The binder covers an exposed β-strand on a type II secretion system protein E domain-containing protein from bacteria, together with the neighboring strands and the helices beside them. The starting design, a 90-residue minibinder, pairs its fourth strand with that target strand through backbone hydrogen bonds and rests its second helix alongside. All structures and outcomes here are computed, and none has been checked by experiment.

The target sequence is MRLMDMGVEPYLVASTLIGSMAQRLVRKICPKCAAPYQPTAAEVPPDFGLKPGEKIFRGQGCEHCRKTGYRRRSGLYELLVMNDGVSKLINQRASVPDIIAASRESGLRLLREDGWMKVRNGITTVEEVLKCTAL

The starting binder sequence is SFDFVIKLFEVMKKLLKRYNMNVFVYIEDGNIYVVIYDDDGKPVVIIVTSFDKDGDPITRILVFSNDDDDDEDDNKEIFKEIMEALKDID

A model of the two together, with the target as the first chain:
Amino acid sequence: MRLMDMGVEPYLVASTLIGSMAQRLVRKICPKCAAPYQPTAAEVPPDFGLKPGEKIFRGQGCEHCRKTGYRRRSGLYELLVMNDGVSKLINQRASVPDIIAASRESGLRLLREDGWMKVRNGITTVEEVLKCTAL
Amino acid sequence: SFDFVIKLFEVMKKLLKRYNMNVFVYIEDGNIYVVIYDDDGKPVVIIVTSFDKDGDPITRILVFSNDDDDDEDDNKEIFKEIMEALKDID
């Protein structure tokens, strides 16, 4: 829609796009009060794929983080690299799930999935990822 | 955060100098658009930045190929340089 305001036709955008990257920011767990915990299945969404006994991290809240449990920010990234298969599906007006599936063969990882990796690595929390990816 | 914006600025500055490209910046509906275009007026890079309720940036970068294979190789290299510069941001 915004590209059309600059006189670029939507199908020309689809045929000329080489790649795109999206970024969102999440708060990082405070390093001074980070603590492991074992979440229940009810505490994470199903797509997180919680494994039995898996521990993740949260900030307990301290003076360093002004009792929020968070300090500073990290980026979540989604990188789409176009290939002929993805371009064909876009020109055919294929469903979003089909386009995503084809893009995964080129290495697509959605913002939410990048977020899940950072949760597992103790960088951020489930809550922060859901806040940025629920829209 | 600011590291992302600083790195993005440095990559754009390098690309504008090396590839002799032009820039157009405008603001619409709370979004900042940075359009980098070639001598034919065709967009090569479009950067769209908005802000969430906390004032943190929400950024999308689009890279295009607008011409034959020779120009496509240059634009693929531009995309690769942007990706490499930005993937190291925490």
């Amino acid at each position: 829609m915004r590209l059309m305001d600059m006189g670029v036709e939507p199908y020309l955008v689809a045929s000329t796009l080489i790649g795109s990257m999206a970024q969102r920011l999440v708060r990082k767990i405070c390093p001074k009060c980070a603590a492991p915990y074992q979440p229940t299945a009810a505490e994470v969404p199903p797509d997180f794929g919680l494994k039995p006994g898996e521990k993740i991290f949260r900030g307990q809240g301290c003076e360093h983080c002004r009792k929020t449990g968070y300090r500073r920010r990290s980026g979540l990234y989604e990188l789409l690299v176009m290939n002929d298969g993805v371009s064909k599906l876009i020109n055919q007006r294929a469903s979003v799930p089909d386009i995503i599936a084809a893009s995964r063969e080129s290495g697509l990882r959605l913002l939410r999935e990048d977020g899940w990796m950072k949760v597992r690595n103790g960088i951020t929390t489930v809550e922060e990822v859901l806040k940025c990816t629920a829209l | 955060s600011f590291d992302f914006v600083i790195k993005l600025f440095e990559v754009m500055k390098k690309l504008l100098k090396r590839y002799n490209m032009n820039v157009f910046v405008y603001i619409e509906d709370g979004n900042i658009y940075v359009v980098i275009y070639d001598d034919d007026g065709k967009p090569v890079v479009i950067i769209v930045t908005s802000f969430d309720k906390d004032g943190d940036p929400i950024t999308r970068i689009l890279v295009f190929s607008n011409d034959d294979d020779d120009d496509e190789d240059d634009n693929k290299e531009i995309f690769k340089e942007i990706m490499e510069a930005l993937k190291d941001i925490d």

Mutations are always in the binder, and each mutant is compared with the parent sequence, meaning the best design up to that point.

I46K, in strand 3, is disfavored by the calculation. The isoleucine only grazes target L3 and M6, and the mutant cannot be placed reliably on the target. A charged lysine may sit badly beside those nonpolar residues or may unsettle the binder's own sheet.

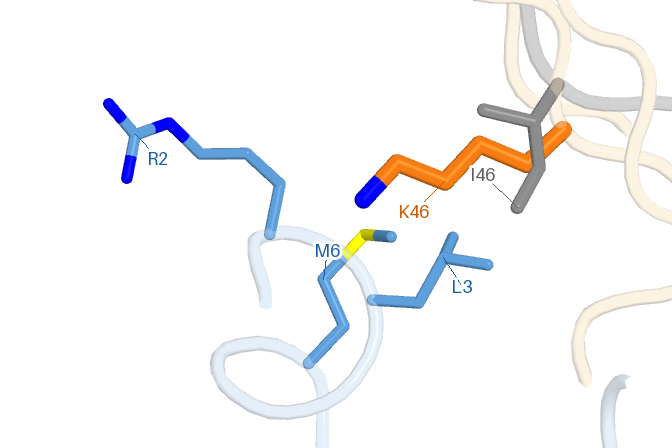
I46K is overlaid on the parent's pose near target R2, L3 and M6, with the old side chain gray, the new one orange and target residues blue. The close-ups each come from a single predicted structure, whose polar contacts are dashed; the discussion ignores those that don't recur across predictions.

D54E+F79L scores level with the parent sequence, which stays in place. In the loop before strand 4, glutamate preserves the aspartate's salt bridge to target K131. In helix 2, F79 lies against target G19, S20 and L79, whereas the smaller leucine reaches only L79, apparently at little cost.

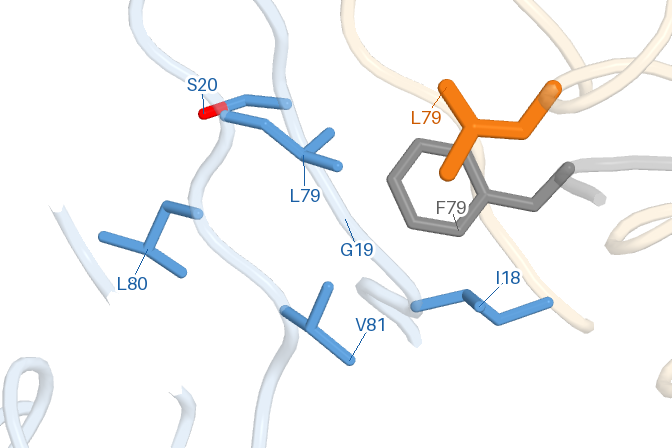
F79L is shown with target G19, S20 and L79.

F79L+I89L, both in helix 2, also leaves the modelled interaction essentially unchanged. Here the leucine at 79 touches target G19 as well as L79, while L89 brushes target Q23 where isoleucine had no lasting partner. Contacts gained elsewhere, including a hydrogen bond from binder D90 to target S74, bring no net advantage.

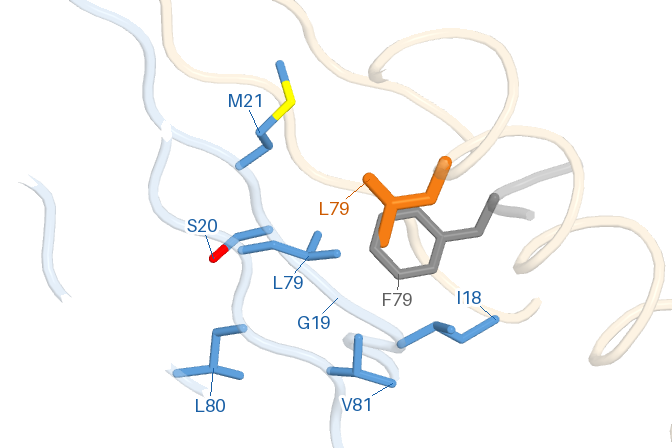
F79L is shown among target G19, S20, M21 and L79.

I61A+N75T is a poorer predicted binder. In the parent, I61 of strand 4 pairs its backbone with target M21 and N75 of helix 2 skims target I18, but the mutant has no dependable pose. Alanine favors strands less than isoleucine and fills less space, which could loosen the pairing, although the threonine may share responsibility.

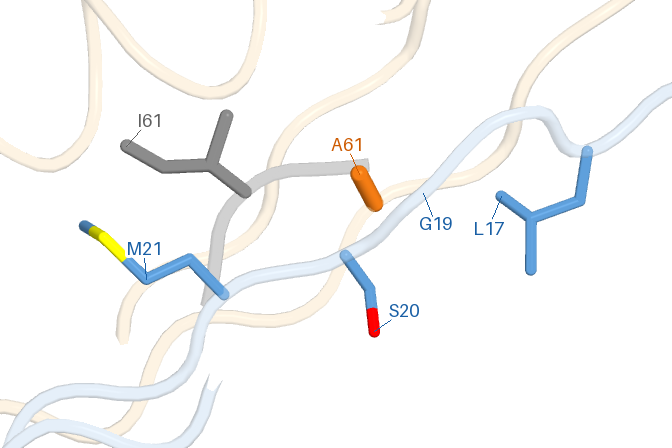
I61A is overlaid on the parent's pose beside target G19, S20 and M21.

With F79T+L86V, the modelled interaction gets weaker. These helix 2 positions normally cover target G19, S20, L79 and M21, and no convincing complex remains after the change. Both replacements are smaller and β-branched, so they may cover this surface less well and also destabilize the helix.

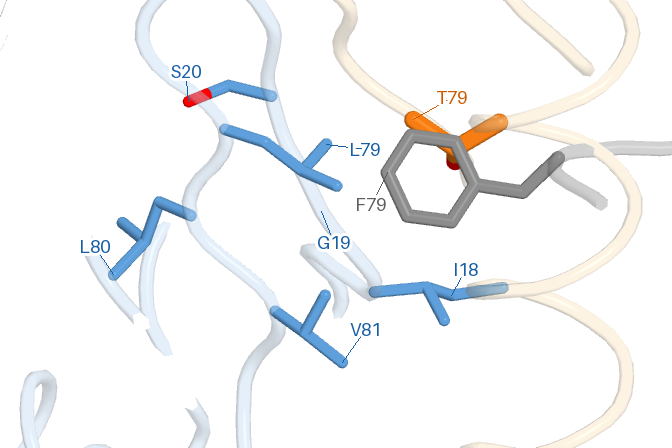
F79T is overlaid on the parent's pose near target G19, S20 and L79.

The calculation is indifferent to R60F+I61M+L62F, all in strand 4. F60 settles against target R2 and A22 where arginine made only glancing contact, M61 adds side-chain packing to its backbone pairing with target M21, and F62 keeps leucine's partners, target L3, L17 and S20. Binder D56 and L86 meanwhile lose packing, which may cancel any gain from the added bulk.

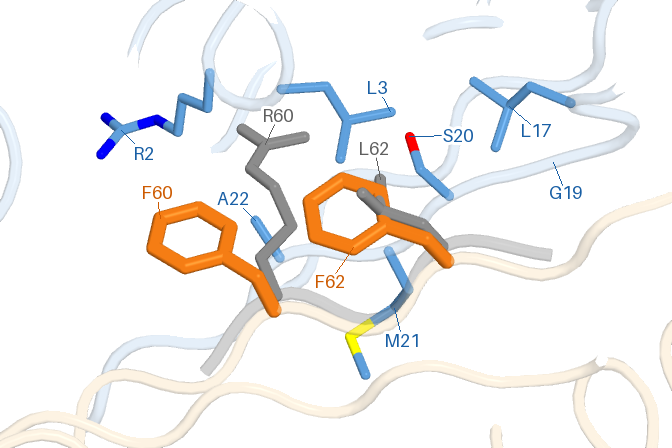
L62F and R60F are shown with target R2, L3, L17, S20 and A22.

I61V+L62N scores above the parent sequence and replaces it. Valine, well suited to a strand, maintains the backbone pairing with target M21. Asparagine still packs against target L3 and L17, but now forms a hydrogen bond with S20, which leucine could only lean on. That polar match is a plausible source of the gain, though the two mutations are not separated.

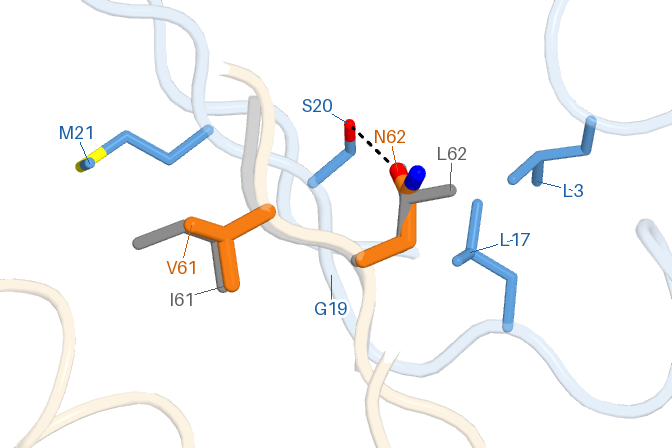
L62N and I61V are shown with target L3, L17, S20 and M21.

N62E makes no appreciable difference to the prediction, and asparagine is retained. Glutamate packs against target L17 and S20 but gives up the L3 contact and the hydrogen bond. That bond therefore appears dispensable, and cannot be assumed to explain the preceding gain.

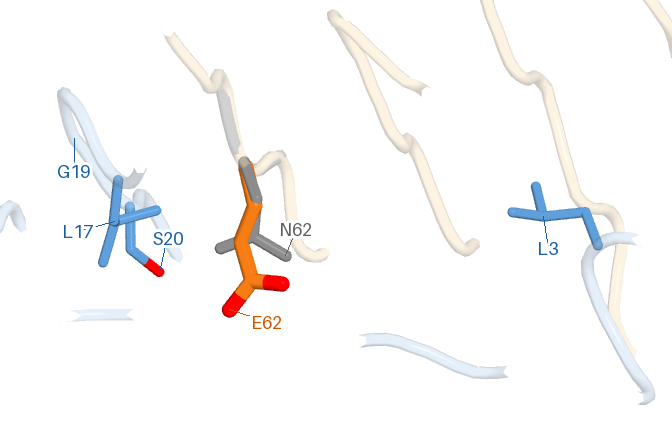
N62E is shown near target L3, L17 and S20.

D56E+E72R scores below the parent sequence. At the start of strand 4, D56 both packs against target R73 and forms a salt bridge with it, and the longer glutamate keeps only the bridge. Position 72 in helix 2 scarcely reaches target I18 with either side chain. Looser fit at R73 or the charge reversal in the helix could be responsible.

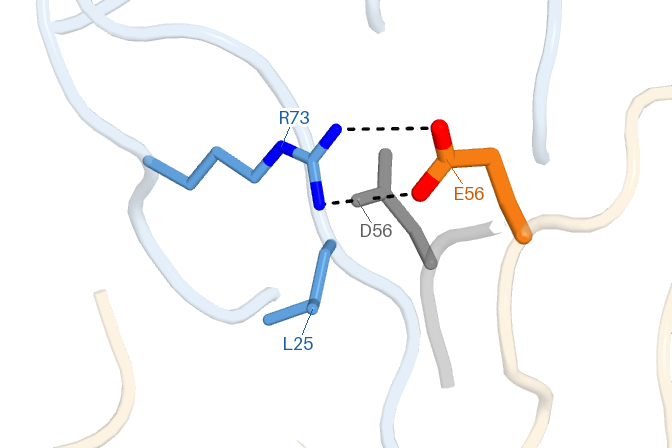
D56E is shown beside target L25 and R73.

V61L+D90N is neither favored nor disfavored, and is not kept. Leucine preserves the backbone pairing with target M21. At the C-terminus, D90 packs on target S74 and hydrogen bonds to the backbone of G75, while asparagine only brushes them. Binder F79 and L86 also lose contacts, perhaps offset by those that binder F4 and S65 gain.

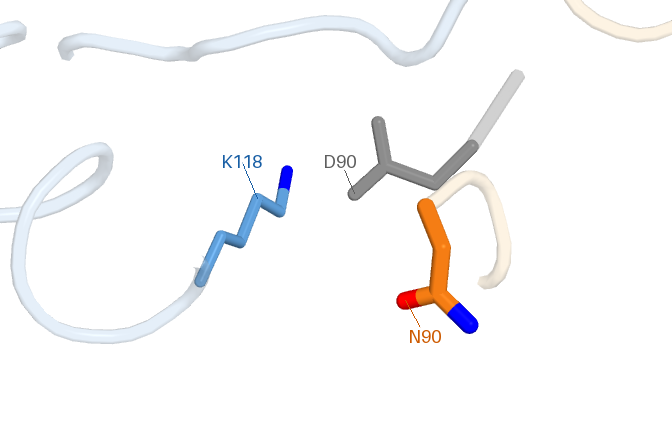
D90N is shown near target K118, with the parent binder overlaid on the mutant's pose.

P57A+S65V is strongly disfavored by the calculation. The mutations flank the paired stretch of strand 4, where P57 rests on target L25 and the loop residue S65 bonds through its backbone to target T16 and packs on I18. The mutant finds no reliable pose. Losing proline's rigidity or crowding the loop with valine might each disturb the strand's alignment.

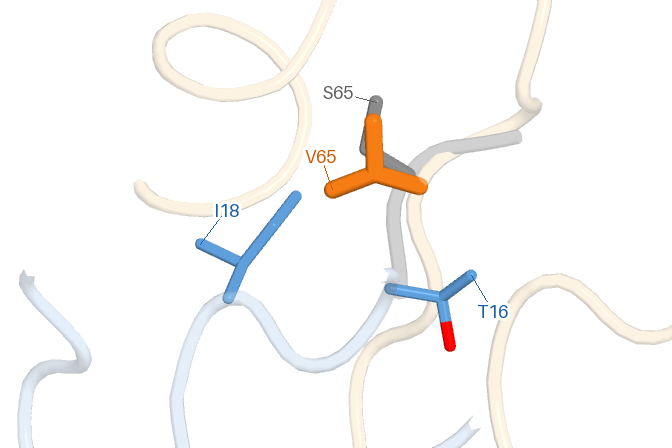
S65V is overlaid on the parent's pose next to target T16 and I18.

F64Y+M83I is a better predicted binder and becomes the parent sequence. At the end of strand 4, tyrosine keeps the ring against target T16 and L17, though contact with L3 is lost. In helix 2, isoleucine covers target M21 and L79 as methionine did. Both conserve the character of their positions, and the contacts do not reveal why the pair helps.

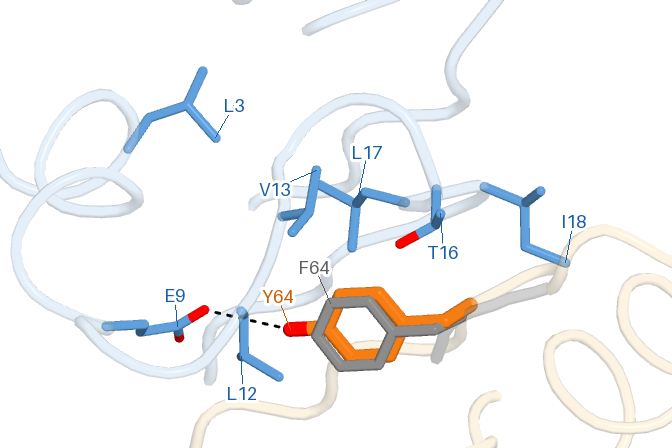
F64Y is shown with target L3, T16 and L17.

The modelled interaction gets stronger with D88K, which is carried forward. Neither side chain at this helix 2 position has a lasting contact with the target, and a backbone hydrogen bond from binder L86 to target Y77 actually disappears. The effect is presumably indirect, since lysine suits the C-terminal end of a helix better than aspartate and also reduces the binder's negative charge.

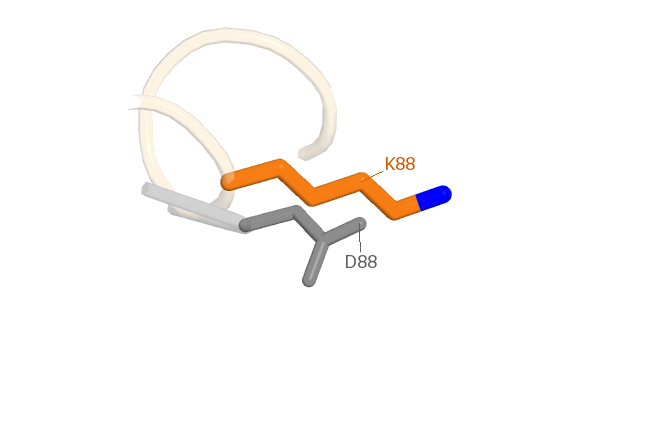
D88K is shown with no target residue close enough to be drawn.

L86E, in helix 2, weakens the modelled interaction. Glutamate still lies against target M21 and adds Y77, but binder F79 loses M21 and binder K87 loses Y77. Despite new contacts from binder F4 and R60, a carboxylate seems a poor substitute for leucine beside the nonpolar methionine.

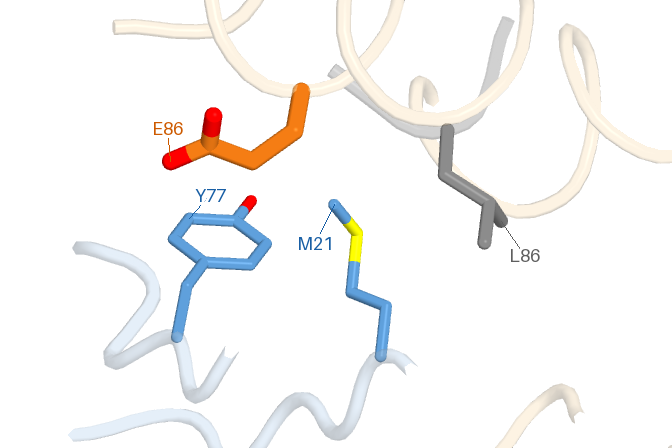
L86E is shown with target M21 and Y77, with the parent binder overlaid on the mutant's pose.

E28R+T59V+D90V is favored by the calculation, and all three mutations enter the parent sequence. Position 28 in strand 1 has no steady target partner, and V59 in strand 4 keeps threonine's backbone pairing with target Q23. The clearest change is at the C-terminus, where aspartate by now only grazes target R73 and valine packs against L25 and S74. Binder D56 also gains target L25, while binder L86 leaves M21. Better coverage of L25 may contribute, but no single mutation can be credited.

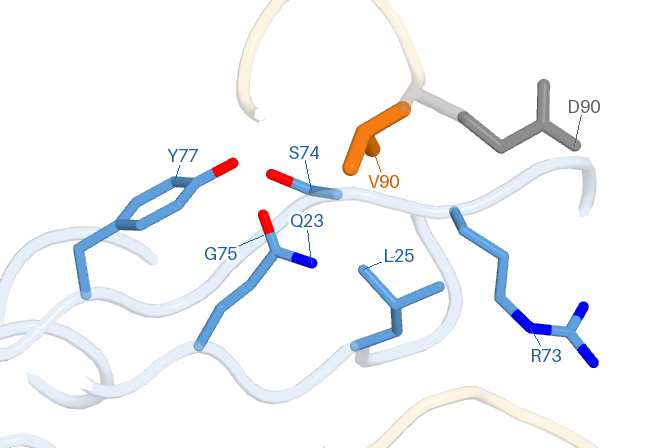
D90V is shown with target L25, R73 and S74.

N31Q+Y64M+F79V scores far below the parent sequence. Position 31 in strand 2 remains without a target partner. Y64 had covered target T16 and L17, and F79 had spanned G19, S20, M21 and L79, but neither replacement holds a contact and the binder adopts a different pose. Removing both rings probably deprives the strand and the helix of their anchors together.

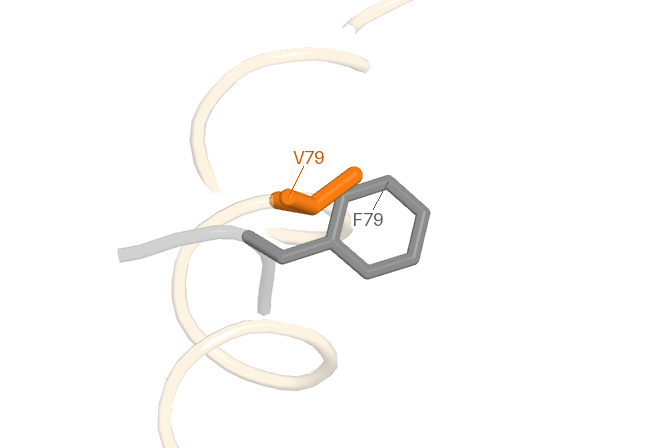
F79V is shown with the parent binder overlaid on the mutant's pose and no target residue close enough to be drawn.

I58D+R60I, in strand 4, scores about the same as the parent sequence and is set aside. D58 adds a salt bridge to the packing that isoleucine made with target R24, but binder D52 loses its own bridge to that arginine. I60 trades a hydrogen bond with target S20 for packing on A22. Both changes look like even exchanges.

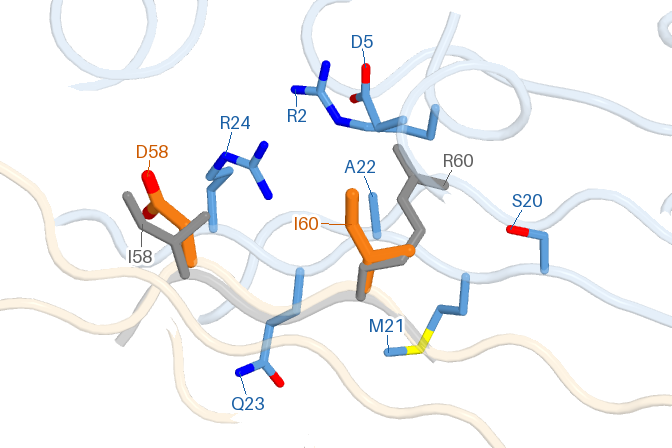
R60I and I58D are shown with target S20, A22 and R24.

D56E+V63F+E72Q is a much poorer predicted binder. E56 keeps target R73 but loses L25, and Q72 loses the faint contact with target I18. In strand 4, F63 preserves the backbone pairing with target I18 and G19, but its side chain packs on G19 instead of I18, and binder F79 shifts from G19, S20 and M21 toward I18. The new ring may crowd F79 out of its place, although the other mutations could contribute.

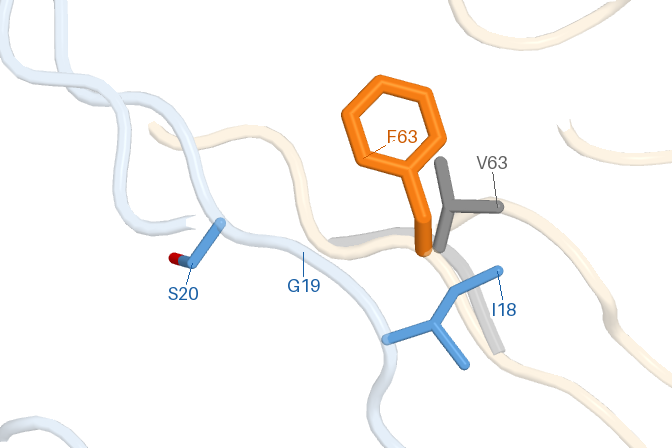
V63F is shown with target I18, G19 and S20.

I58D+N75K has no clear effect on the modelled interaction, so the parent sequence stands. K75 in helix 2 only skims target I18, as asparagine did. D58 again forms a salt bridge with target R24 while binder D52 loses one, suggesting that the two aspartates compete for the same partner.

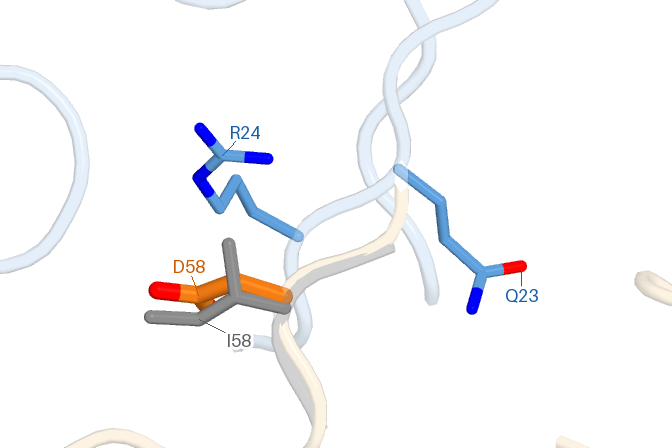
I58D is shown beside target Q23 and R24.

The best design overall carries E28R+T59V+I61V+L62N+F64Y+M83I+D88K+D90V. It is a far better predicted binder than the starting design, and its interface is modelled with confidence.

Its sequence is SFDFVIKLFEVMKKLLKRYNMNVFVYIRDGNIYVVIYDDDGKPVVIIVTSFDKDGDPIVRVNVYSNDDDDDEDDNKEIFKEIIEALKKIV

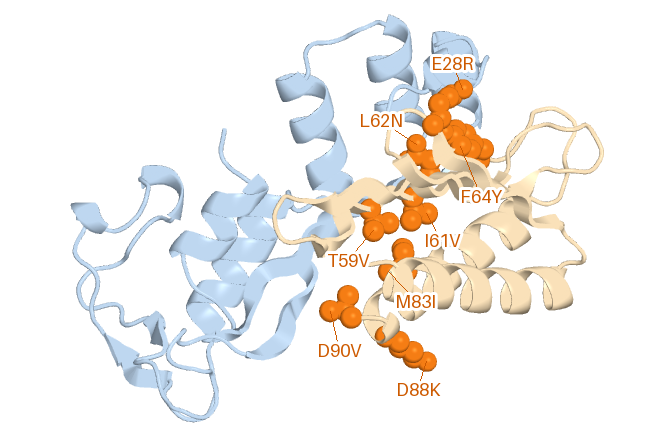
The final complex is shown with the target pale blue, the binder pale orange and the side chains that differ from the start as orange spheres.

Taken together, the predictions favor a binder that pairs its backbone with target T16 to Q23 through positions 59, 61, 63 and 65. Valine serves at the first three, and position 61 also accepts larger nonpolar side chains. Positions 60 and 62 tolerate varied chemistry, with asparagine at 62 in the best design. Packing comes from an aromatic residue at 64 over target T16 and L17, and from sizeable nonpolar residues at 79 and 83 over target M21 and L79. Leucine is preferred at 86, and valine at 90 reaches target L25. Acidic residues at 52, 54 and 56 meet target R24, K131 and R73, while lysine at 88 helps without direct contact.

The calculation disfavors lysine at 46 and glutamate at 86, and finds no benefit in a second acid for target R24. Alanine at 61, threonine or valine at 79, phenylalanine at 63, glutamate at 56 and the loss of P57, S65 or the ring at 64 are also best avoided, though each appears only in combination with other mutations.